# Side-chain changes in an antibody Fv against a Micrococcaceae cupin protein

Target, an (S)-ureidoglycine aminohydrolase cupin domain-containing protein from Micrococcaceae (possibly one domain of it): MNTSTAPDPAPVRHRQRRTINTARIVLEHDPVPPGHVPGEPSSAAKRLGEIFGVEIGLWEMSQGAMSDVEAEELFVVLSGSATVQVHATNGFEAAELRLMPGTVCHLSEGMHTTWTLHEPLRKMYLVSAD

Starting Fv: VH: EVQLVQSGAEVKKPGSSVKVSCKASGYLLNSRAISWVRQAPGQGLEWMGEIFPKFRLKYYAQKFQGRVTITADESTSTAYMELSSLRSEDTAVYYCARAAGFTGALLYWGQGTLVTVSS VL: NFMLTQPHSVSESPGKTVTISCTRSSGSIGSNSVQWYQQRPGSAPTTVIYRDSNRPSGVPDRFSGSIDSSSNSASLTISGLKTEDEADYYCQSFDDDTDVVVFGGGTKLTVL

The site combines a hydrophobic patch (W59, Y125, V127) with acidic residues (E55, D68, E70, E73, E109, D130) and the basic R47. Antibody residues are marked VH or VL, and unmarked residues belong to the target. Numbering is sequential along each chain. All structures and outcomes are computed predictions, untested by experiment.

## 1. VH position 32

The variant changes R to E at position 32 of VH, in CDR-H1, where the arginine grazes E109 and D130. Predicted binding is greatly reduced. No reliable pose emerges, probably because the acidic neighbors repel the new carboxylate. The starting Fv remains the parent sequence, which is replaced only when a variant ranks better.

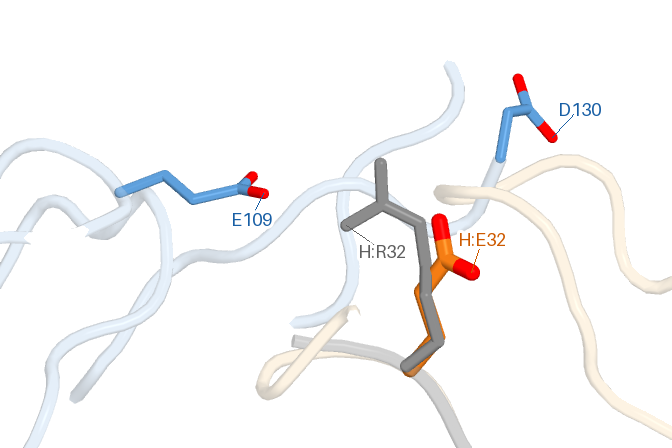
R to E at VH position 32, with the old side chain gray, the new one orange, and target E109 and D130 blue. The close-ups each come from a single predicted structure, whose polar contacts are dashed; some don't hold up in repeat predictions, and the text doesn't count them.

## 2. VH position 103

In CDR-H3, the change is T to S at position 103 of VH, whose threonine rests against E55. The variant ranks far better and becomes the parent sequence. The serine hydrogen-bonds to target E50, which also gains a salt bridge from VL R51. Removing the methyl group may let the loop settle differently while keeping a hydroxyl for bonding.

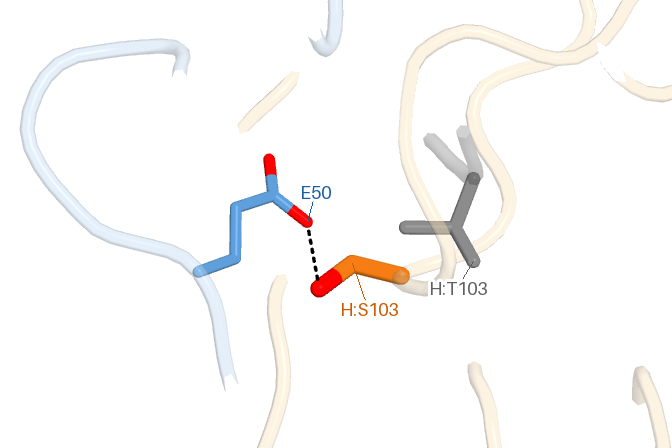
T to S at VH position 103, with target E50.

## 3. VH positions 32, 55 and 102, VL position 99

VH changes R to K at position 32, F to P at 55 and F to V at 102, while VL changes D to W at 99. In the parent, VH R32 bonds to S128 and D130, VH F55 covers the hydrophobic patch and E73, and VH F102 lies along R47 to E50. VL D99 has no lasting contact.

This variant is expected to be a much weaker binder. Its placement is uncertain. Losing the ring over the hydrophobic patch is a plausible cause, though the changes are not separated here.

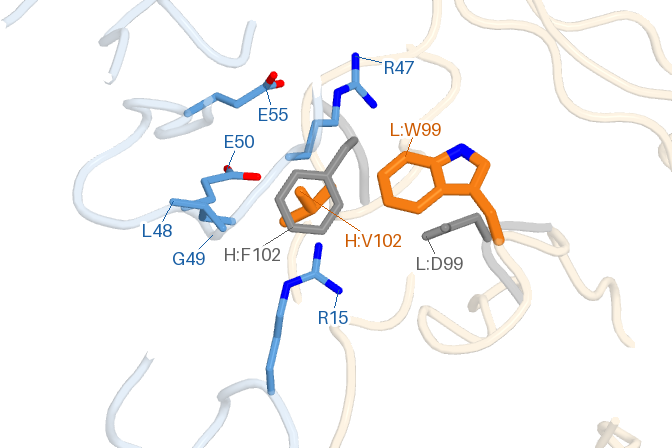
F to V at VH position 102 and D to W at VL position 99, with target R47 to E50.

## 4. VH positions 28, 30 and 103

The VH changes are L to V at position 28, N to K at 30 and S to F at 103. The leucine contacts V69 and E109, the asparagine bonds to D68 and the V69 backbone, and the serine bonds to E50. The variant ranks far worse. It has no dependable pose, perhaps because two small hydrogen-bonding residues give way to larger ones.

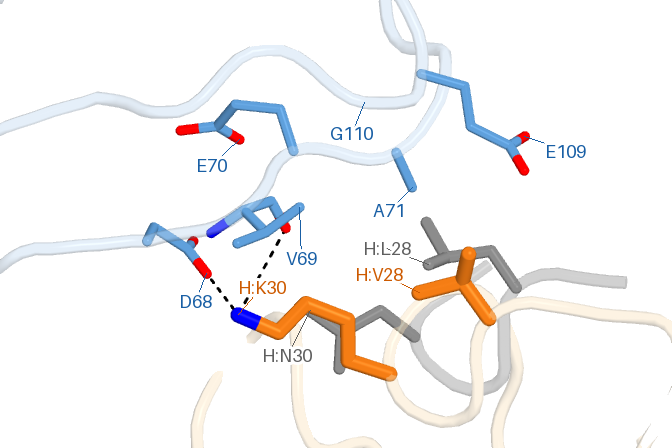
N to K at VH position 30 and L to V at 28, with target D68, V69 and E109.

## 5. VH positions 102 and 106, VL position 99

VH changes F to V at position 102 and L to M at 106, and VL changes D to W at 99, in CDR-L3. Of the old residues, only the phenylalanine holds steady contacts, along R47 to E50. Predicted binding is improved, and all three changes are carried forward.

VL W99 lies across R47, L48 and G49 and bonds to the R47 backbone. VH V102 retains contact with R47, while VH M106 has no steady partner. Elsewhere, VH F52 gains E55 and VH L57 gains K46. The tryptophan appears to take over strand surface that the smaller valine vacates.

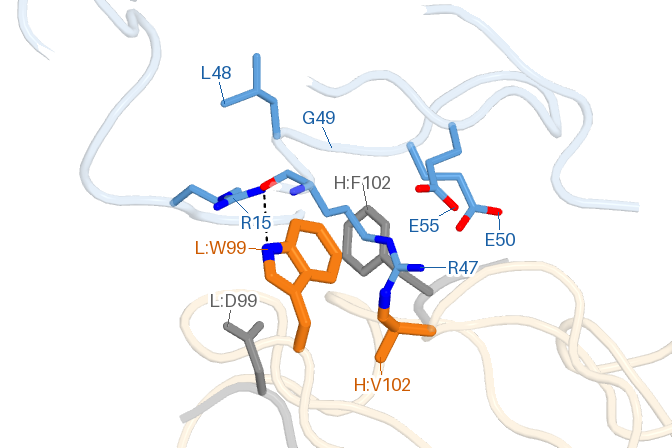
F to V at VH position 102 and D to W at VL position 99, with target R47 to E50.

## 6. VH positions 31 and 98, VL position 97

The changes are S to H at VH position 31, R to N at VH 98 and D to Y at VL 97. The serine lightly touches A71 and E109, the arginine D130, and the aspartate R15. Predicted binding falls sharply.

VH H31 bonds to E109 and the V69 backbone, while the other new residues make no stable contact. VH N30 loses its bonds to D68 and V69, and VH L28 loses E109, suggesting that the histidine displaces more useful interactions.

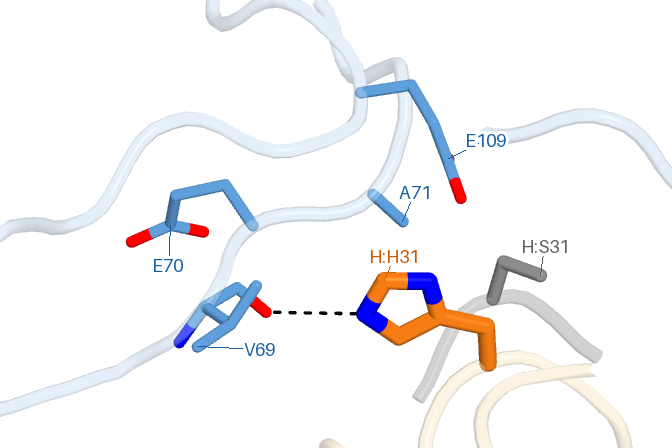
S to H at VH position 31, with target V69, E70, A71 and E109.

## 7. VH positions 28, 31, 54 and 55

VH changes L to F at position 28, S to K at 31, K to L at 54 and F to V at 55. The first two sit by E109. In CDR-H2, VH K54 forms salt bridges with D68 and E70, and VH F55 covers the hydrophobic patch. The variant ranks far below the parent sequence. No convincing complex forms, possibly because charge pairing and aromatic packing are removed together.

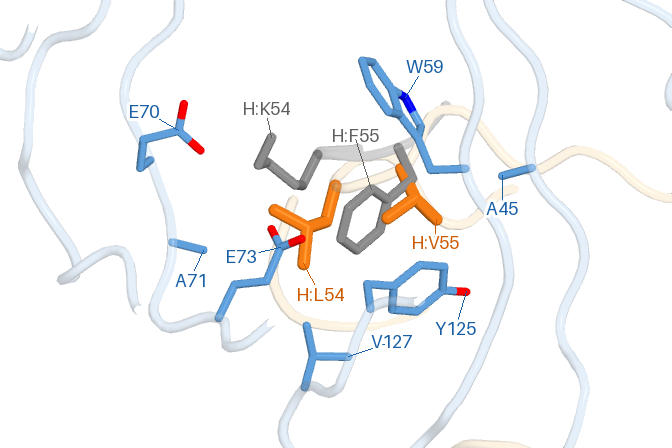
F to V at VH position 55 and K to L at 54, with target W59, E70, E73, Y125 and V127.

## 8. VH position 32

Here the only change is R to K at position 32 of VH, where the arginine brushes S128 and D130. Predicted binding is essentially unchanged, and the parent sequence stays. The lysine bonds to the D130 backbone, and VH V102 gains E50 and E55. Either positive residue seems acceptable, which points to the proline as the main problem in variant 3.

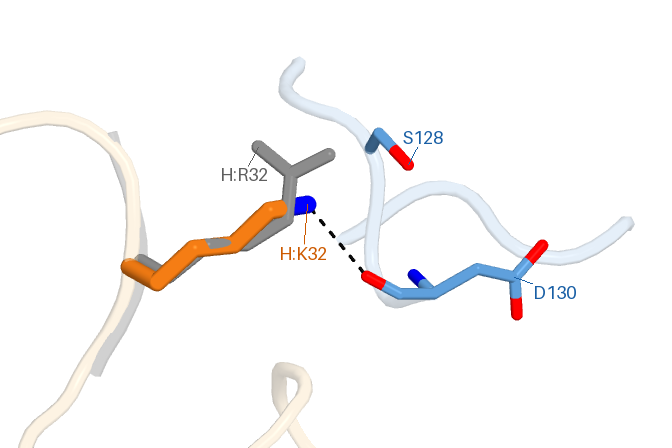
R to K at VH position 32, with target S128 and D130.

## 9. VH positions 32, 100 and 101, VL position 33

R to K at VH position 32 is combined with A to T at VH 100, G to E at VH 101 and S to V at VL 33. The arginine and alanine adjoin D130, the glycine skims R47, E55 and A129, and the serine has no steady contact. A much weaker binder is expected. The pose is unresolved, and glutamate may crowd the glycine site or repel E55.

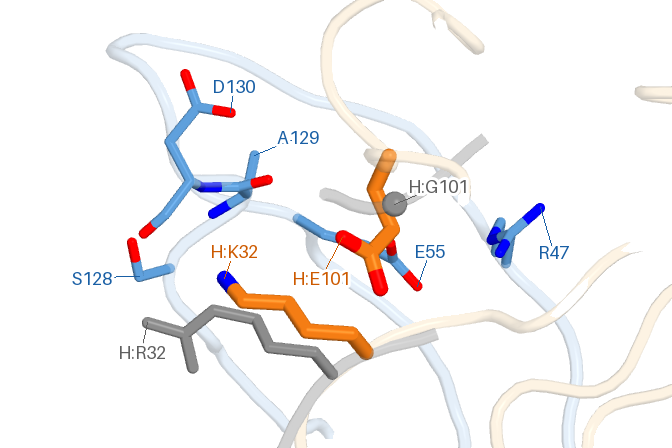
G to E at VH position 101 and R to K at 32, with target R47, E55 and D130.

## 10. VH position 55

The change F to M at position 55 of VH replaces the ring that contacts W59, E73, Y125 and V127. The variant ranks far worse. It cannot be placed reliably. Methionine is also hydrophobic, so the patch probably needs the flat, rigid shape of a ring.

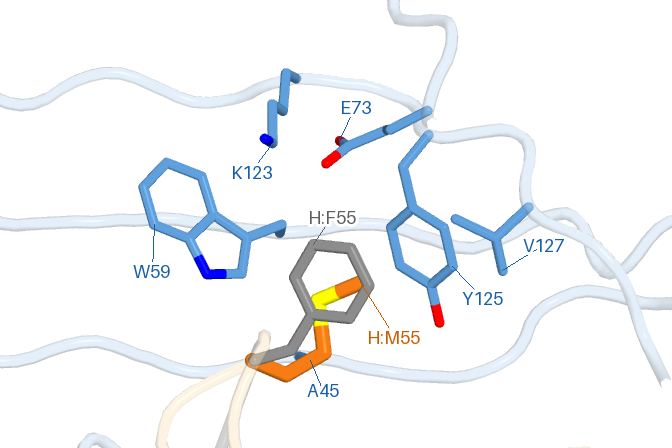
F to M at VH position 55, with target W59, E73, Y125 and V127.

## 11. VL position 31

In CDR-L1, S to D at position 31 of VL alters a residue in slight contact with R13 and H14. The variant ranks about level with the parent sequence and is not retained. The aspartate only grazes H14, R15 and Q16, likely too loosely for its charge to matter. The VH S103 backbone gains a bond to E50.

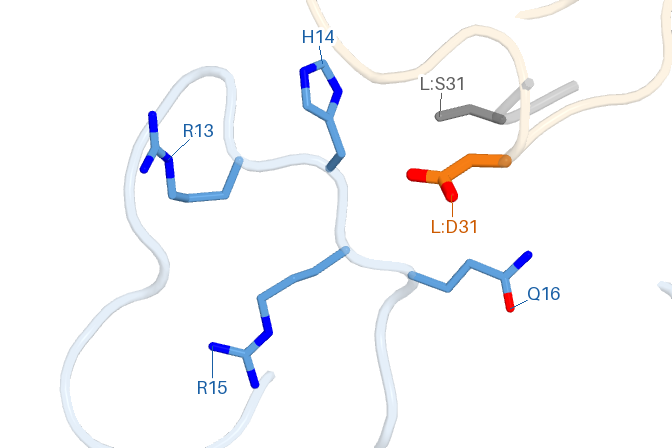
S to D at VL position 31, with target R13 to Q16.

## 12. VH positions 100 and 102, VL positions 96 and 99

VH changes A to T at position 100 and V to F at 102, and VL changes D to S at 96 and W to Y at 99. The old residues touch D130, R47, R15 (faintly) and R47 to G49, respectively. Predicted binding is reduced.

VH F102 again spans R47 to E50 and VH T100 adds A129, but VL Y99 reaches only R47 and VL S96 has no stable contact. VH F52 loses E55, VH L57 loses K46, and VH Y59 loses its bond to R47. The strand seems better served by the valine and tryptophan pairing.

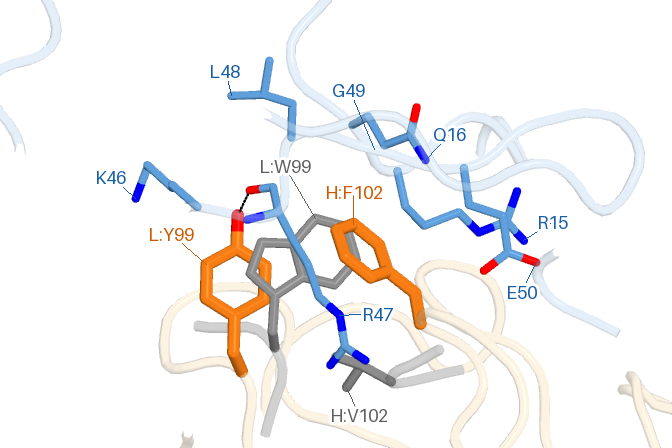
V to F at VH position 102 and W to Y at VL position 99, with target K46 to E50.

## 13. VH position 57

The variant changes L to Y at position 57 of VH, where the leucine lies against A45, K46 and R47. Predicted binding drops steeply. The tyrosine keeps A45 and R47 and bonds to E55, but VL W99 loses G49 and its bond to R47. The larger side chain probably disturbs the fit along this strand.

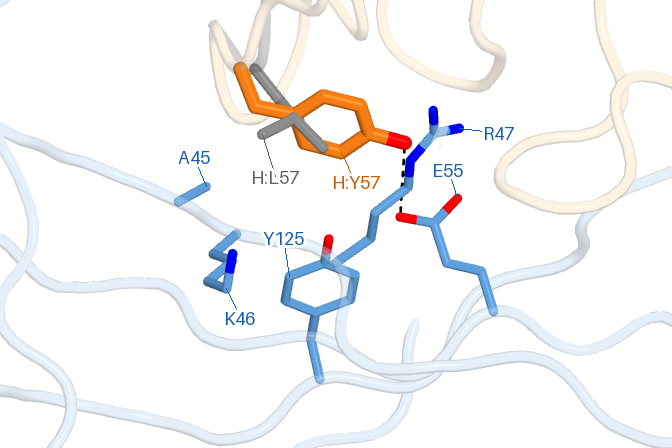
L to Y at VH position 57, with target A45, K46, R47 and E55.

## 14. VH positions 55, 57 and 101

VH changes F to D at position 55, L to S at 57 and G to V at 101. The phenylalanine covers the hydrophobic patch, the leucine meets A45 to R47, and the glycine skims R47, E55 and A129. The variant ranks far worse. No clear pose results, plausibly because small polar residues cannot replace the nonpolar packing of CDR-H2.

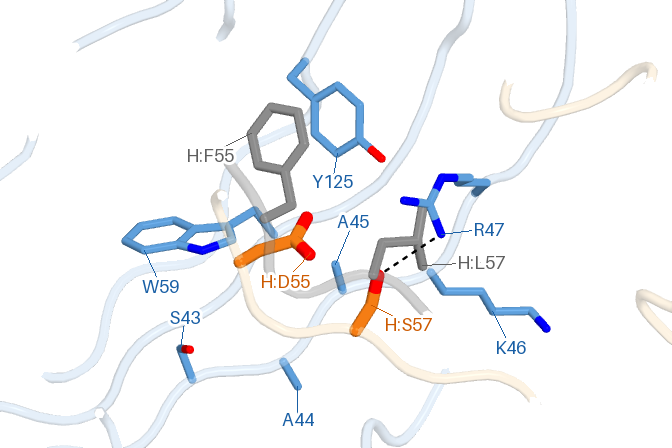
F to D at VH position 55 and L to S at 57, with target A45, R47, W59 and Y125.

## 15. VH positions 32 and 33, VL positions 31 and 94

VH changes R to K at position 32 and A to I at 33, and VL changes S to D at 31 and F to V at 94. The arginine brushes S128 and D130, the serine brushes R13 and H14, and the others lack steady contacts. The variant is expected to be a stronger binder and becomes the parent sequence.

VH K32 bonds to the D130 backbone, VH I33 grazes R47 and E55, VL D31 grazes R15, and VL V94 has no stable contact. The VH G101 backbone now bonds to R47 and VH V102 adds G49 and E50, while VH F52 loses E55 and VH S103 loses its bond to E50. The lysine and aspartate are each neutral alone, so VH I33 or VL V94 may help by repositioning CDR-H3.

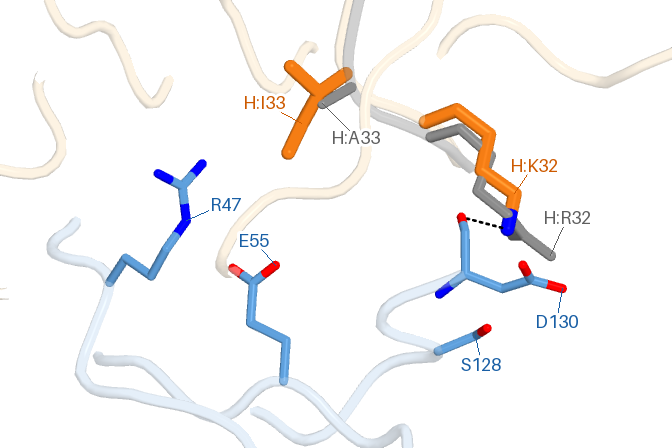
R to K at VH position 32 and A to I at 33, with target R47, E55, S128 and D130.

## 16. VH positions 31 and 57, VL positions 31 and 51

VH changes S to I at position 31 and L to I at 57, and VL changes D to Y at 31 and R to E at 51. The old residues meet A71, A45 to R47, R15 (faintly) and E50, respectively. Predicted binding is greatly reduced. No trustworthy pose remains, perhaps because reversing the charge of VL R51 turns a salt bridge into repulsion.

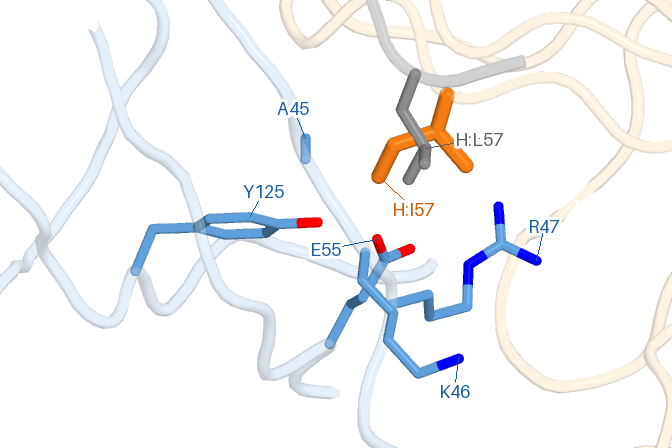
L to I at VH position 57, with target A45, K46 and R47.

## The resulting design and what the predictions favor

Variant 15 is the best overall, with a confidently predicted interface, and ranks far better than the starting Fv: VH: EVQLVQSGAEVKKPGSSVKVSCKASGYLLNSKIISWVRQAPGQGLEWMGEIFPKFRLKYYAQKFQGRVTITADESTSTAYMELSSLRSEDTAVYYCARAAGVSGAMLYWGQGTLVTVSS VL: NFMLTQPHSVSESPGKTVTISCTRSSGSIGDNSVQWYQQRPGSAPTTVIYRDSNRPSGVPDRFSGSIDSSSNSASLTISGLKTEDEADYYCQSVDDDTWVVVFGGGTKLTVL

It carries the new residues K32, I33, V102, S103 and M106 in VH, and D31, V94 and W99 in VL.

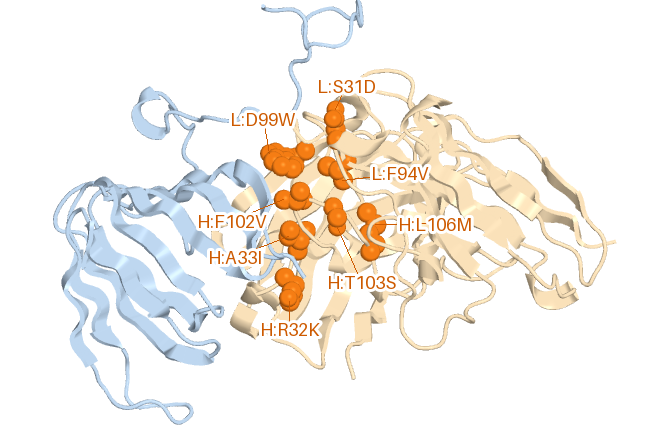
The whole complex, with the target pale blue, the Fv pale orange and side chains that differ from the start as orange spheres.

The predictions favor phenylalanine at VH 55 on the hydrophobic patch and leucine at VH 57 against A45 to R47. Along R47 to E50, they favor tryptophan at VL 99 with a compact valine at VH 102, although neither is tested alone. Serine is preferred to threonine at VH 103, possibly for its size, since its hydrogen bond does not persist.

Complementary charges accompany this packing: VH K54 pairs with D68, E70 and E73, VL R51 with target E50, and VH E50 with R47. VH N30 and VH Y59 add hydrogen bonds to the target backbone, and VH 32 accepts lysine or arginine near D130.

The clearest things to avoid are an acid at VH 32, loss of the ring at VH 55 and a bulky aromatic at VH 57. Evidence from combined changes also argues, less firmly, against enlarging VH N30, VH S31, VH G101 or VH S103, and against removing the positive charge of VH K54 or VL R51.